Client: A tyrosine follows two glutamates in a loop of my target, the major tail protein from Streptomyces. I want a nanobody against that site.

The target sequence: MATETHAFVDWTSRDSDQRATGAMDGRTVTVRGPLRETDLNEEYTGFGTSSFDPSLPTSDAIELKSKPENPEFTVDFGAEVHDAVFYLGSLGSILTLPVDTVATKLSGDQDFTVENNNVVVGVAKNATATAPSDSNGSVRISRPTPFRSITFNLKPNAAIEEDGVMLQIGG

The starting nanobody: EVQLVESGGGLVQPGGSLRLSCAASGGTRRYKYSGWFRQAPGKEREFVAAISKDSGSTAYADSVKGRFTISADNSKNTAYLQMNSLKPEDTAVYYCAKQLFDVWTDWGQGTLVTVSS

Co-folded model of the target and the binder:
């Protein structure tokens, strides 16, 4: 793999509890789906660790609401792409992509896994004195043909009402 | 940006109860865990209790299990530590903390709990 600088979305606004907008390479990127009220400048120190390769800035991400009803999210990349990278912080959830989609793990914790090519699985952790994060990792998302948008569904991997998942996107 | 203020400390007899509060102010901050730590004179700061914002799961130091209960009211940005059956060994300055994912990053100033007969 080439060791070039990765471009990441610059999240510019959380437009509502259902929509966030950012920019990448002069394009507008949007995410639609249920979002938490997390400030875009809120730090997630896990992004700065070796769970991500390359490591990410610890801020400038959005937080998704993962819920038992398995809500759908839509990412619009602003142009056709052949692949994209999802950087997922504190994933205590199951992220399901369309069946014709291949997710390839690029980095992450041992318990950050991909199943059936299109299902990204993290583990929800319990409280301890060390207060561990849920699973961290990144996946490259590829489809057979170019695509401008992709959907996915997200539900907790535990019997809880909601899991917060940090999302950053790159190319 | 977030300031944490503990309250509810004081002098209490053995067997008594106190309820500590940790109120967040100065802005909205998303965290994964709220926790309580304590430091007795001449000792290192030690973990007391933690609660997960997402799951509600809790953890306690062995020395306080069954006697202390951590809880949170996320709508008020406030965490609580209910301390029952207090012992002289519980005498310490109690600190609340917030963990922004992997690191306990925000700390309060502490509130003194003295348990003496």
């Amino acid at each position: 793999m080439a060791t070039e600088t990765h471009a990441f979305v610059d999240w510019t606004s959380r437009d509502s509890d259902q929509r966030a907008t950012g920019a990448m390479d002069g394009r507008t990127v949007t995410v639609r789906g249920p979002l938490r009220e997390t400030d875009l400048n809120e730090e997630y120190t896990g992004f700065g660790t070796s769970s991500f390769d390359p490591s990410l800035p610890t801020s400038d991400a959005i937080e998704l609401k993962s819920k038992p009803e398995n809500p759908e999210f839509t990412v619009d990349f602003g142009a056709e792409v052949h692949d994209a990278v999802f950087y997922l912080g504190s994933l205590g959830s199951i992220l399901t992509l369309p069946v014709d989609t291949v997710a390839t793990k690029l980095s992450g914790d041992q318990d950050f896994t991909v199943e059936n090519n299109n299902v990204v699985v993290g583990v929800a952790k319990n409280a301890t004195a060390t207060a561990p994060s849920d699973s961290n990792g990144s996946v490259r998302i590829s489809r057979p043909t170019p695509f401008r948008s992709i959907t996915f569904n997200l539900k907790p991997n535990a019997a809880i009402e909601e899991d917060g998942v940090m999302l950053q996107i790159g190319g | 940006e977030v300031q944490l203020v503990e309250s509810g400390g004081g002098l209490v007899q053995p067997g008594g109860s106190l309820r500590l509060s940790c109120a967040a102010s100065g802005g909205t901050r998303r965290y994964k865990y709220s926790g309580w730590f304590r430091q007795a004179p001449g000792k290192e700061r030690e973990f007391v209790a933690a609660i997960s914002k997402d799951s509600g799961s809790t953890a306690y130091a062995d020395s306080v299990k069954g006697r202390f209960t951590i809880s949170a009211d996320n709508s008020k940005n406030t965490a609580y530590l209910q301390m029952n059956s207090l012992k002289p060994e519980d005498t310490a300055v109690y600190y609340c903390a917030k963990q922004l994912f992997d690191v306990w990053t925000d700390w309060g100033q502490g509130t003194l709990v003295t348990v003496s007969s």

Consultant: That is target Y44, numbering each chain sequentially rather than by an antibody scheme. Every structure and binding change here is a computed prediction, not a measurement. Each candidate mutates the incumbent, our best binder so far, and is judged against it.

Client: Would R30L, K32Q, F101V and D102N help or hurt the interaction?

Consultant: Hurt, badly, the prediction says, leaving no reliable pose. In the incumbent, CDR1's K32 forms salt bridges with target D134 and D163, which neutral glutamine cannot. R30 lies against target T38 and E42, while CDR3's F101 meets target Y44 and M166, and D102 hydrogen-bonds to target S133. Any of these could matter.

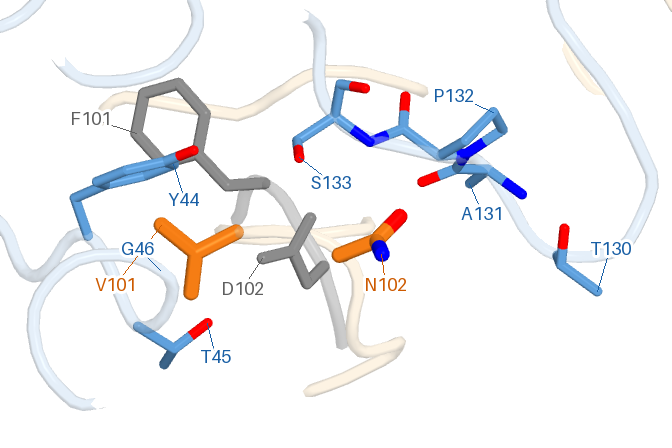
D102N and F101V overlaid on the incumbent's pose near target Y44 and S133, with old side chains gray, new ones orange and target residues blue. Only one of the repeated predictions is pictured each time, with dashes for its possible hydrogen bonds; the text counts only contacts that most of the models share.

Client: How would you characterise the impact of Y33W and D54Y on the bound state?

Consultant: It is predicted to be strongly destabilised, with no trustworthy placement. Binder Y33 rests against target A127, A131 and P132 and hydrogen-bonds to the P132 backbone; tryptophan may not fit there. In CDR2, D54Y gives up a salt bridge to target R36, but also removes a charge near like-charged target D163.

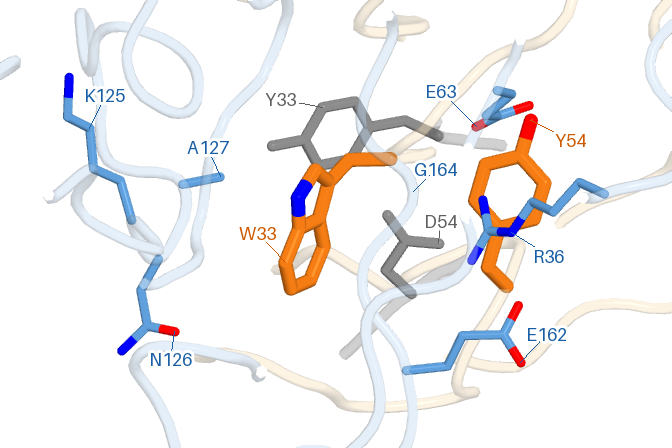
Y33W and D54Y, with target R36, E63 and A127.

Client: Suppose D54E, T58N, L100I and F101W were introduced. What would happen to binding?

Consultant: It would probably weaken sharply, and no pose is convincing. D54E keeps its charge, binder T58 only grazes target A127, and L100 only brushes target E42, E43 and T45. F101W enlarges a ring against target Y44 and M166, so crowding is possible, though unproven.

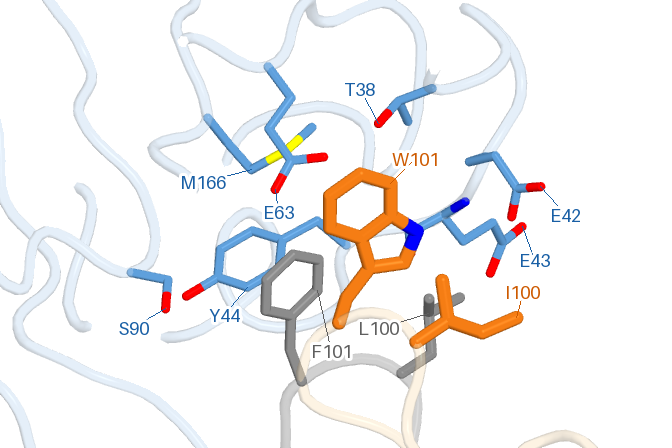
F101W and L100I, with target Y44, S90 and M166.

Client: Would G56R with F101V help or hurt?

Consultant: They are expected to hurt greatly, leaving the binder's placement uncertain. CDR2's G56 has no lasting target contact, whereas valine at 101 removes the ring meeting target Y44 and M166. I suspect that loss, but neither mutation is isolated.

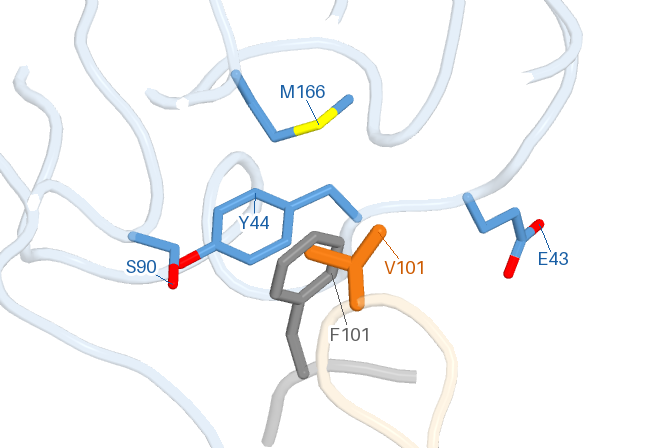
F101V, with target Y44 and M166.

Client: What impact do R30L, D54Y, G56R and Q99G have on the bound state?

Consultant: The prediction is strong stabilisation, making this the incumbent. Binder L30 keeps target T38 and E42 and adds Y44 and M166, greasy surfaces that suit leucine. Binder Y54 hydrogen-bonds to target R36 and E63 and lies along E162 to G164, plausibly relieving the repulsion from D163. R56 finds no lasting partner, and CDR3's G99 gives up glutamine's hydrogen bond to the target A131 backbone. Elsewhere, binder R29 gains a salt bridge to target E43. Only Q99G is absent from the earlier losing candidates, so context evidently matters, but no single mutation earns the credit.

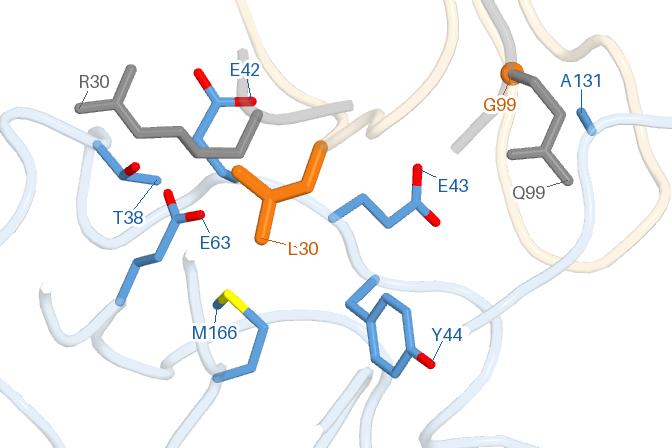
R30L and Q99G, the old binder overlaid on the new pose, with target Y44, A131 and M166.

Client: Suppose we add T28V, K32N, Y33H and F101I. What happens to binding?

Consultant: It would likely fall steeply, with no dependable pose. Binder K32 now hydrogen-bonds to target S90 and G164 besides its salt bridges, and asparagine lacks both reach and charge. Y33H shrinks the ring against target P132, and F101I removes the one now near target G46 and N136. Binder T28 bonds to target E42 through its backbone, which valine could retain.

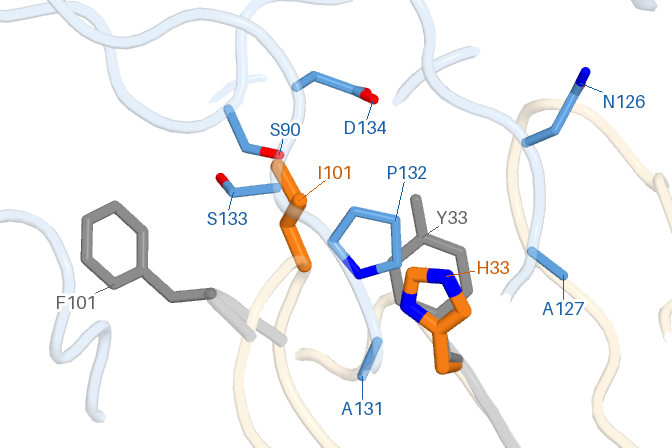
F101I and Y33H overlaid on the incumbent's pose, with target A127, P132 and S133.

Client: Would L30N, Y33R, Y54R and T58I help or hurt?

Consultant: Hurt, heavily, in the prediction, and no binding mode emerges clearly. Asparagine puts a polar group where binder L30 meets target Y44 and M166. Both tyrosines lose their rings, and Y54R may bring positive charge beside target R36. Binder T58 has little contact to lose.

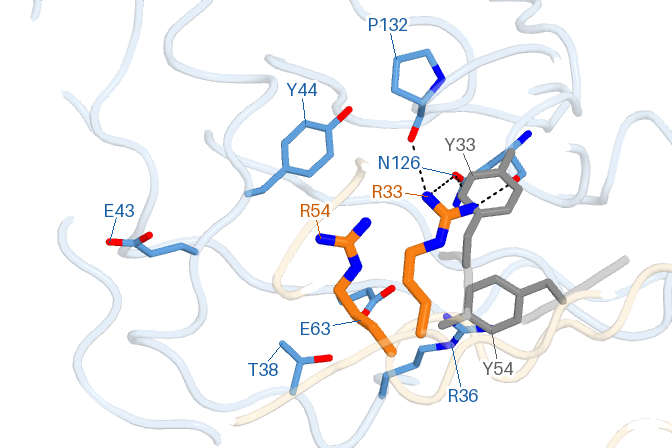
Y33R and Y54R, with target R36, E63 and P132.

Client: How would you characterise the bound state with R29H, K53R, F101E and V103L?

Consultant: Greatly destabilised, as modelled, without a credible pose. R29H likely forfeits the salt bridge to target E43, and F101E swaps a ring for a charge, perhaps awkward on this acidic target. K53R stays positive near target R36, while binder V103 only skims target T130 and A131.

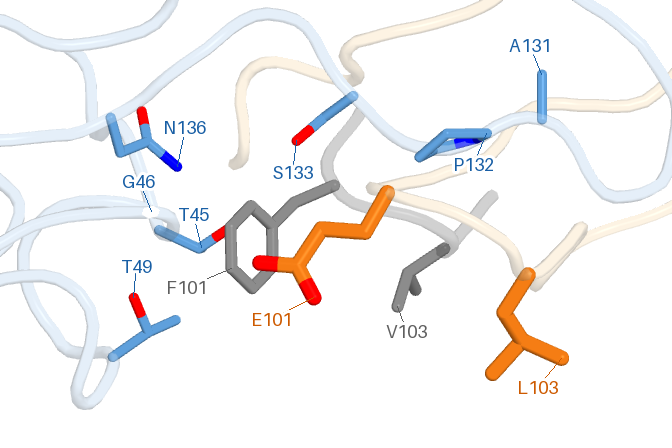
F101E and V103L, with target G46, A131 and N136.

Client: Suppose S57L and D102N went in. What then?

Consultant: Binding would probably weaken a great deal; the pose is unresolved. CDR2's small S57 sits against target N126 and hydrogen-bonds to the A127 backbone, something a leucine side chain cannot do. Binder D102 now pairs backbone to backbone with target A131, so its contacts don't explain any cost from asparagine.

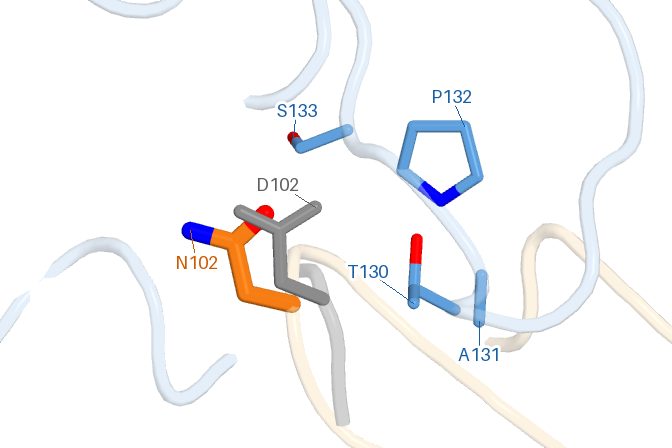
D102N overlaid on the incumbent's pose, with target A131, P132 and S133.

Client: Would Y54R, S55D, L100F and D102K help or hurt?

Consultant: They are predicted to hurt severely, leaving no reliable placement. Y54R again disturbs the contacts with target R36 and E63. S55D adds an acid at the edge of target K125 and I160, L100F enlarges a contact with target Y44, and D102K reverses a charge beside target A131. Their effects can't be separated.

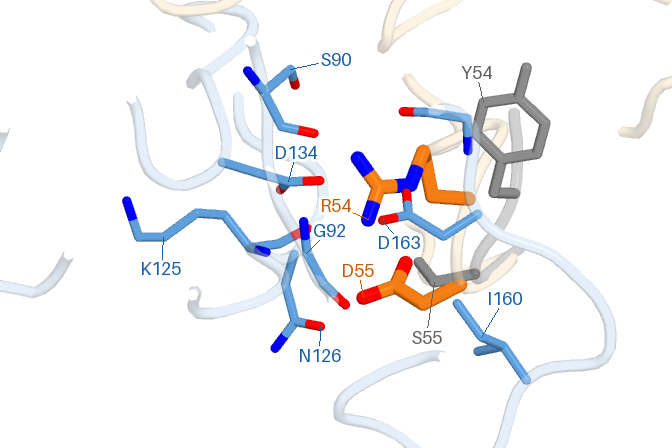
Y54R and S55D overlaid on the incumbent's pose, with target K125, I160 and D163.

Client: What do R29M, I51E, L100M and W104L do to the bound state?

Consultant: They destabilise it markedly in the prediction, and the pose becomes uncertain. CDR3's W104 covers target A129 and A131 and hydrogen-bonds to the A129 backbone; leucine offers less surface and no side-chain donor. R29M removes the charge pairing with target E43, and L100M alters the contact with target Y44. Binder I51 hardly meets the target, so glutamate might instead disturb the nanobody's fold.

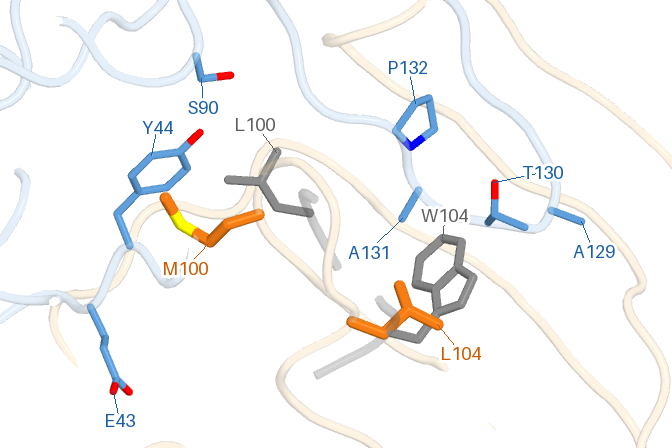
W104L and L100M overlaid on the incumbent's pose, with target Y44, A129 and A131.

Client: Suppose Y33W and S57L were combined. What would happen to binding?

Consultant: It would likely drop sharply, with no convincing pose. Both enlarge residues that hydrogen-bond to the target backbone, binder Y33 at P132 and binder S57 at A127. That loop may want a close fit, though neither mutation appears alone.

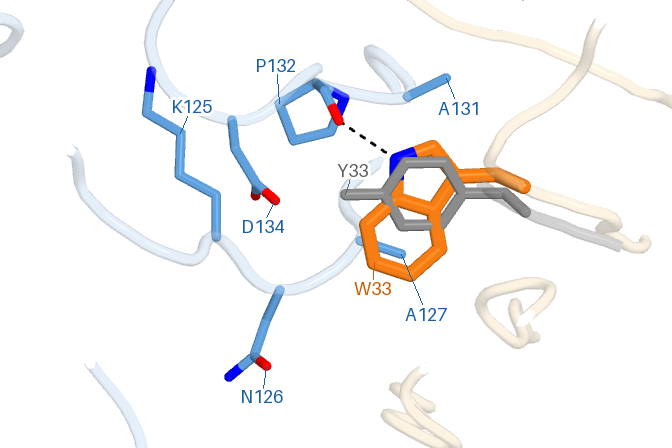
Y33W, with target A127, A131 and P132.

Client: Would S52R and S55G help or hurt?

Consultant: Help, by the prediction, and both join the incumbent. CDR2's S52 only grazes target A127, whereas arginine reaches target D134 and D163 for salt bridges and hydrogen-bonds to the K125 backbone. A second positive charge plausibly suits that acidic pair. Binder G55 makes little contact but may let the loop adjust, since Y54 gains a backbone bond with target E161. Binder R29 loses its bonds to target E42 and E43.

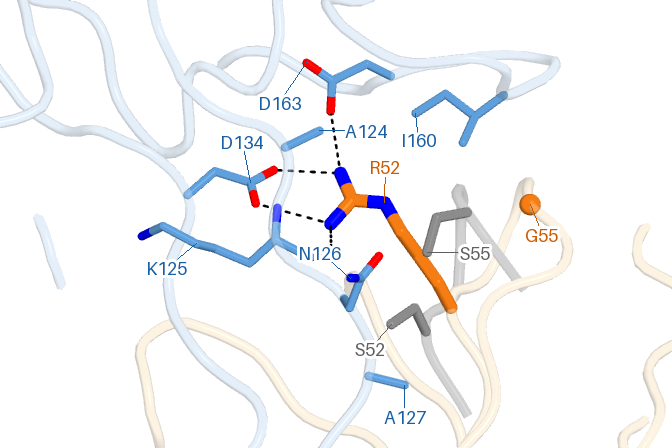
S52R and S55G, with target K125, D134 and D163.

Client: How would you characterise the impact of T28P and D102H?

Consultant: The modelled bound state is strongly destabilised, so the incumbent stays. Binder residue 28 shifts from target E37 to E42. Binder H102 trades aspartate's hydrogen bonds to the target A131 and S133 backbone for one with P132, and Y33 gains one to target K125. The altered pairing may cost something, as may proline's rigidity.

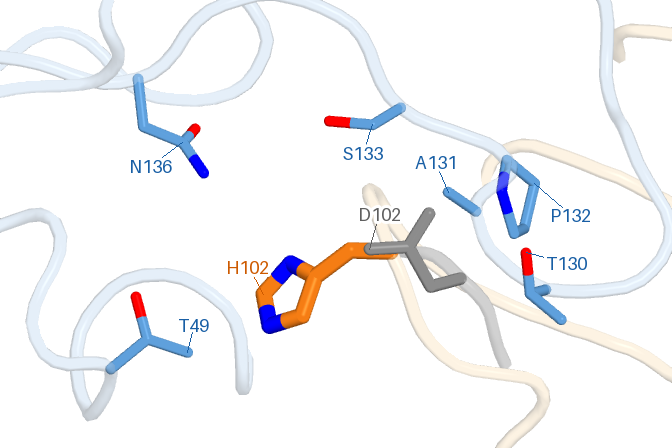
D102H, with target A131, P132 and S133.

Client: Suppose T28Y, L30W, S57Y and V103W were introduced. What would binding do?

Consultant: Probably weaken substantially, despite new contacts. Binder Y28 and W30 both pair with the target E43 backbone, and W30 hydrogen-bonds to target E63, while W103 hardly engages. But Y57 loses serine's bond to target A127, Y54 its bond to target E161, and F101 its contacts with target Y44 and N136. The extra bulk may displace better interactions.

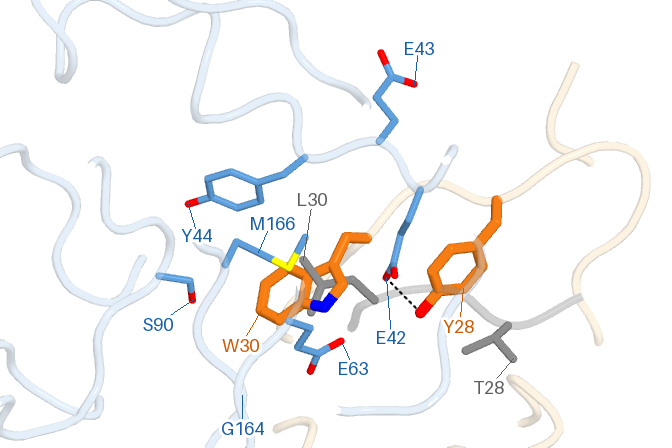
L30W and T28Y, with target E43, Y44 and E63.

Client: Would K32R and Y33K help or hurt?

Consultant: Hurt, and greatly, the prediction says, with no trustworthy pose. Arginine keeps the charge but may not reproduce binder K32's bonds to target S90, G164, D134 and D163. Y33K also removes the ring against target A127 and P132, so lysine at 32 isn't proven essential.

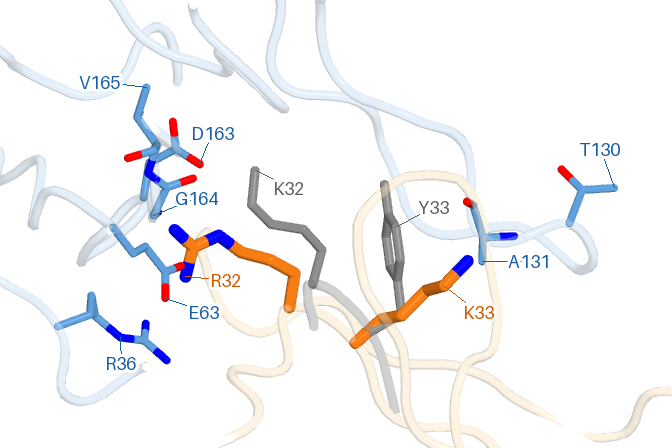
K32R and Y33K overlaid on the incumbent's pose, with target A131, D163 and G164.

Client: What is the impact of L30A and L100F on the bound state?

Consultant: It is predicted to be stabilised, and both are carried forward. Binder A30 gives up leucine's contact with target E63, keeps Y44 and M166, and gains a backbone hydrogen bond to Y44. Binder F100 extends leucine's contact with target Y44 to S90 and M166, while T28 gains a backbone bond with target D39. Shrinking one side chain may make room for the other, which could partly explain why L100F loses in the earlier candidate retaining L30.

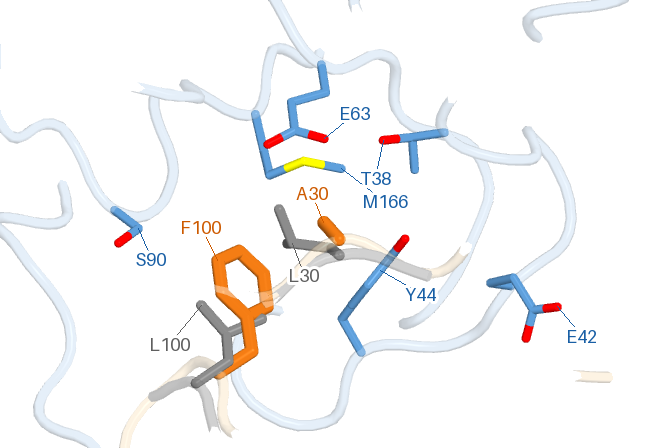
L30A and L100F, with target Y44, S90 and M166.

Client: Suppose K32D and G55K were introduced. What would happen to binding?

Consultant: It would probably weaken. Binder D32 finds a salt bridge with target R36, but abandons D134, D163, S90 and G164, seemingly a poor exchange. Binder K55 gains target N126 and I160 but loses glycine's backbone bond to E161. Binder T28 also lets go of target D39.

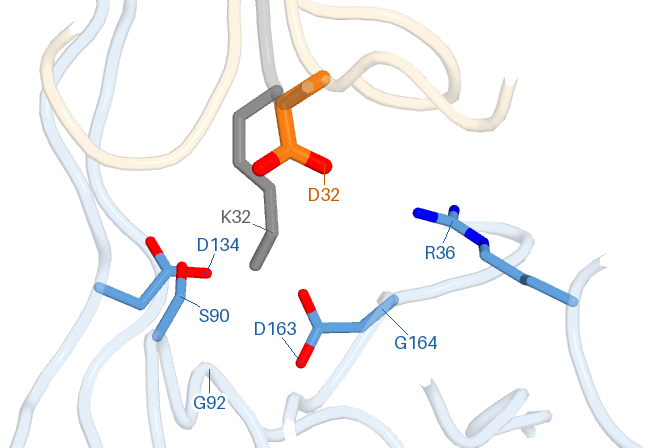
K32D, with target R36, D134 and D163.

Client: Which design is best overall?

Consultant: The incumbent carrying R30A, S52R, D54Y, S55G, G56R, Q99G and L100F. It is predicted to bind far better than the start, with a confidently modelled interface.

Its sequence: EVQLVESGGGLVQPGGSLRLSCAASGGTRAYKYSGWFRQAPGKEREFVAAIRKYGRSTAYADSVKGRFTISADNSKNTAYLQMNSLKPEDTAVYYCAKGFFDVWTDWGQGTLVTVSS

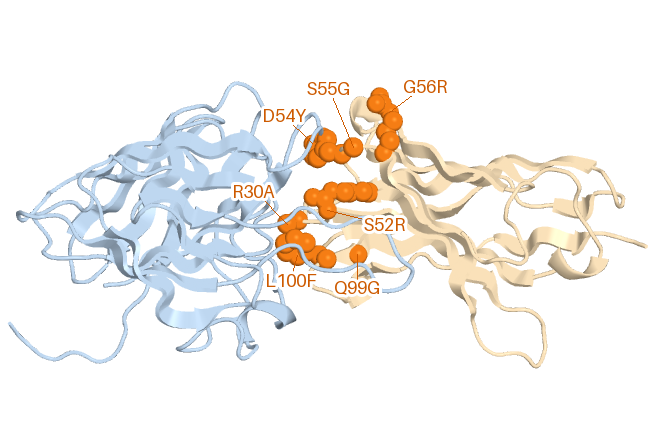
The whole final complex, target pale blue and binder pale orange, with side chains that differ from the start as orange spheres.

Client: So what does this target want from a binder?

Consultant: The predictions favor positive charge at target D134 and D163, supplied by binder K32 and R52. Around target Y44, S90 and M166, they favor phenylalanines at binder 100 and 101, with a small residue at 30. Along target A127 to S133, they favor binder Y33, S57, D102 and W104, all hydrogen-bonding to the target backbone. Binder Y54 suits target R36 and E162, with glycine beside it at 55.

They disfavor removing K32's charge, replacing Y33, F101 or D102, arginine at 54, and bulk at 57. Every mutation comes in company, though, so these are preferences inferred from combinations.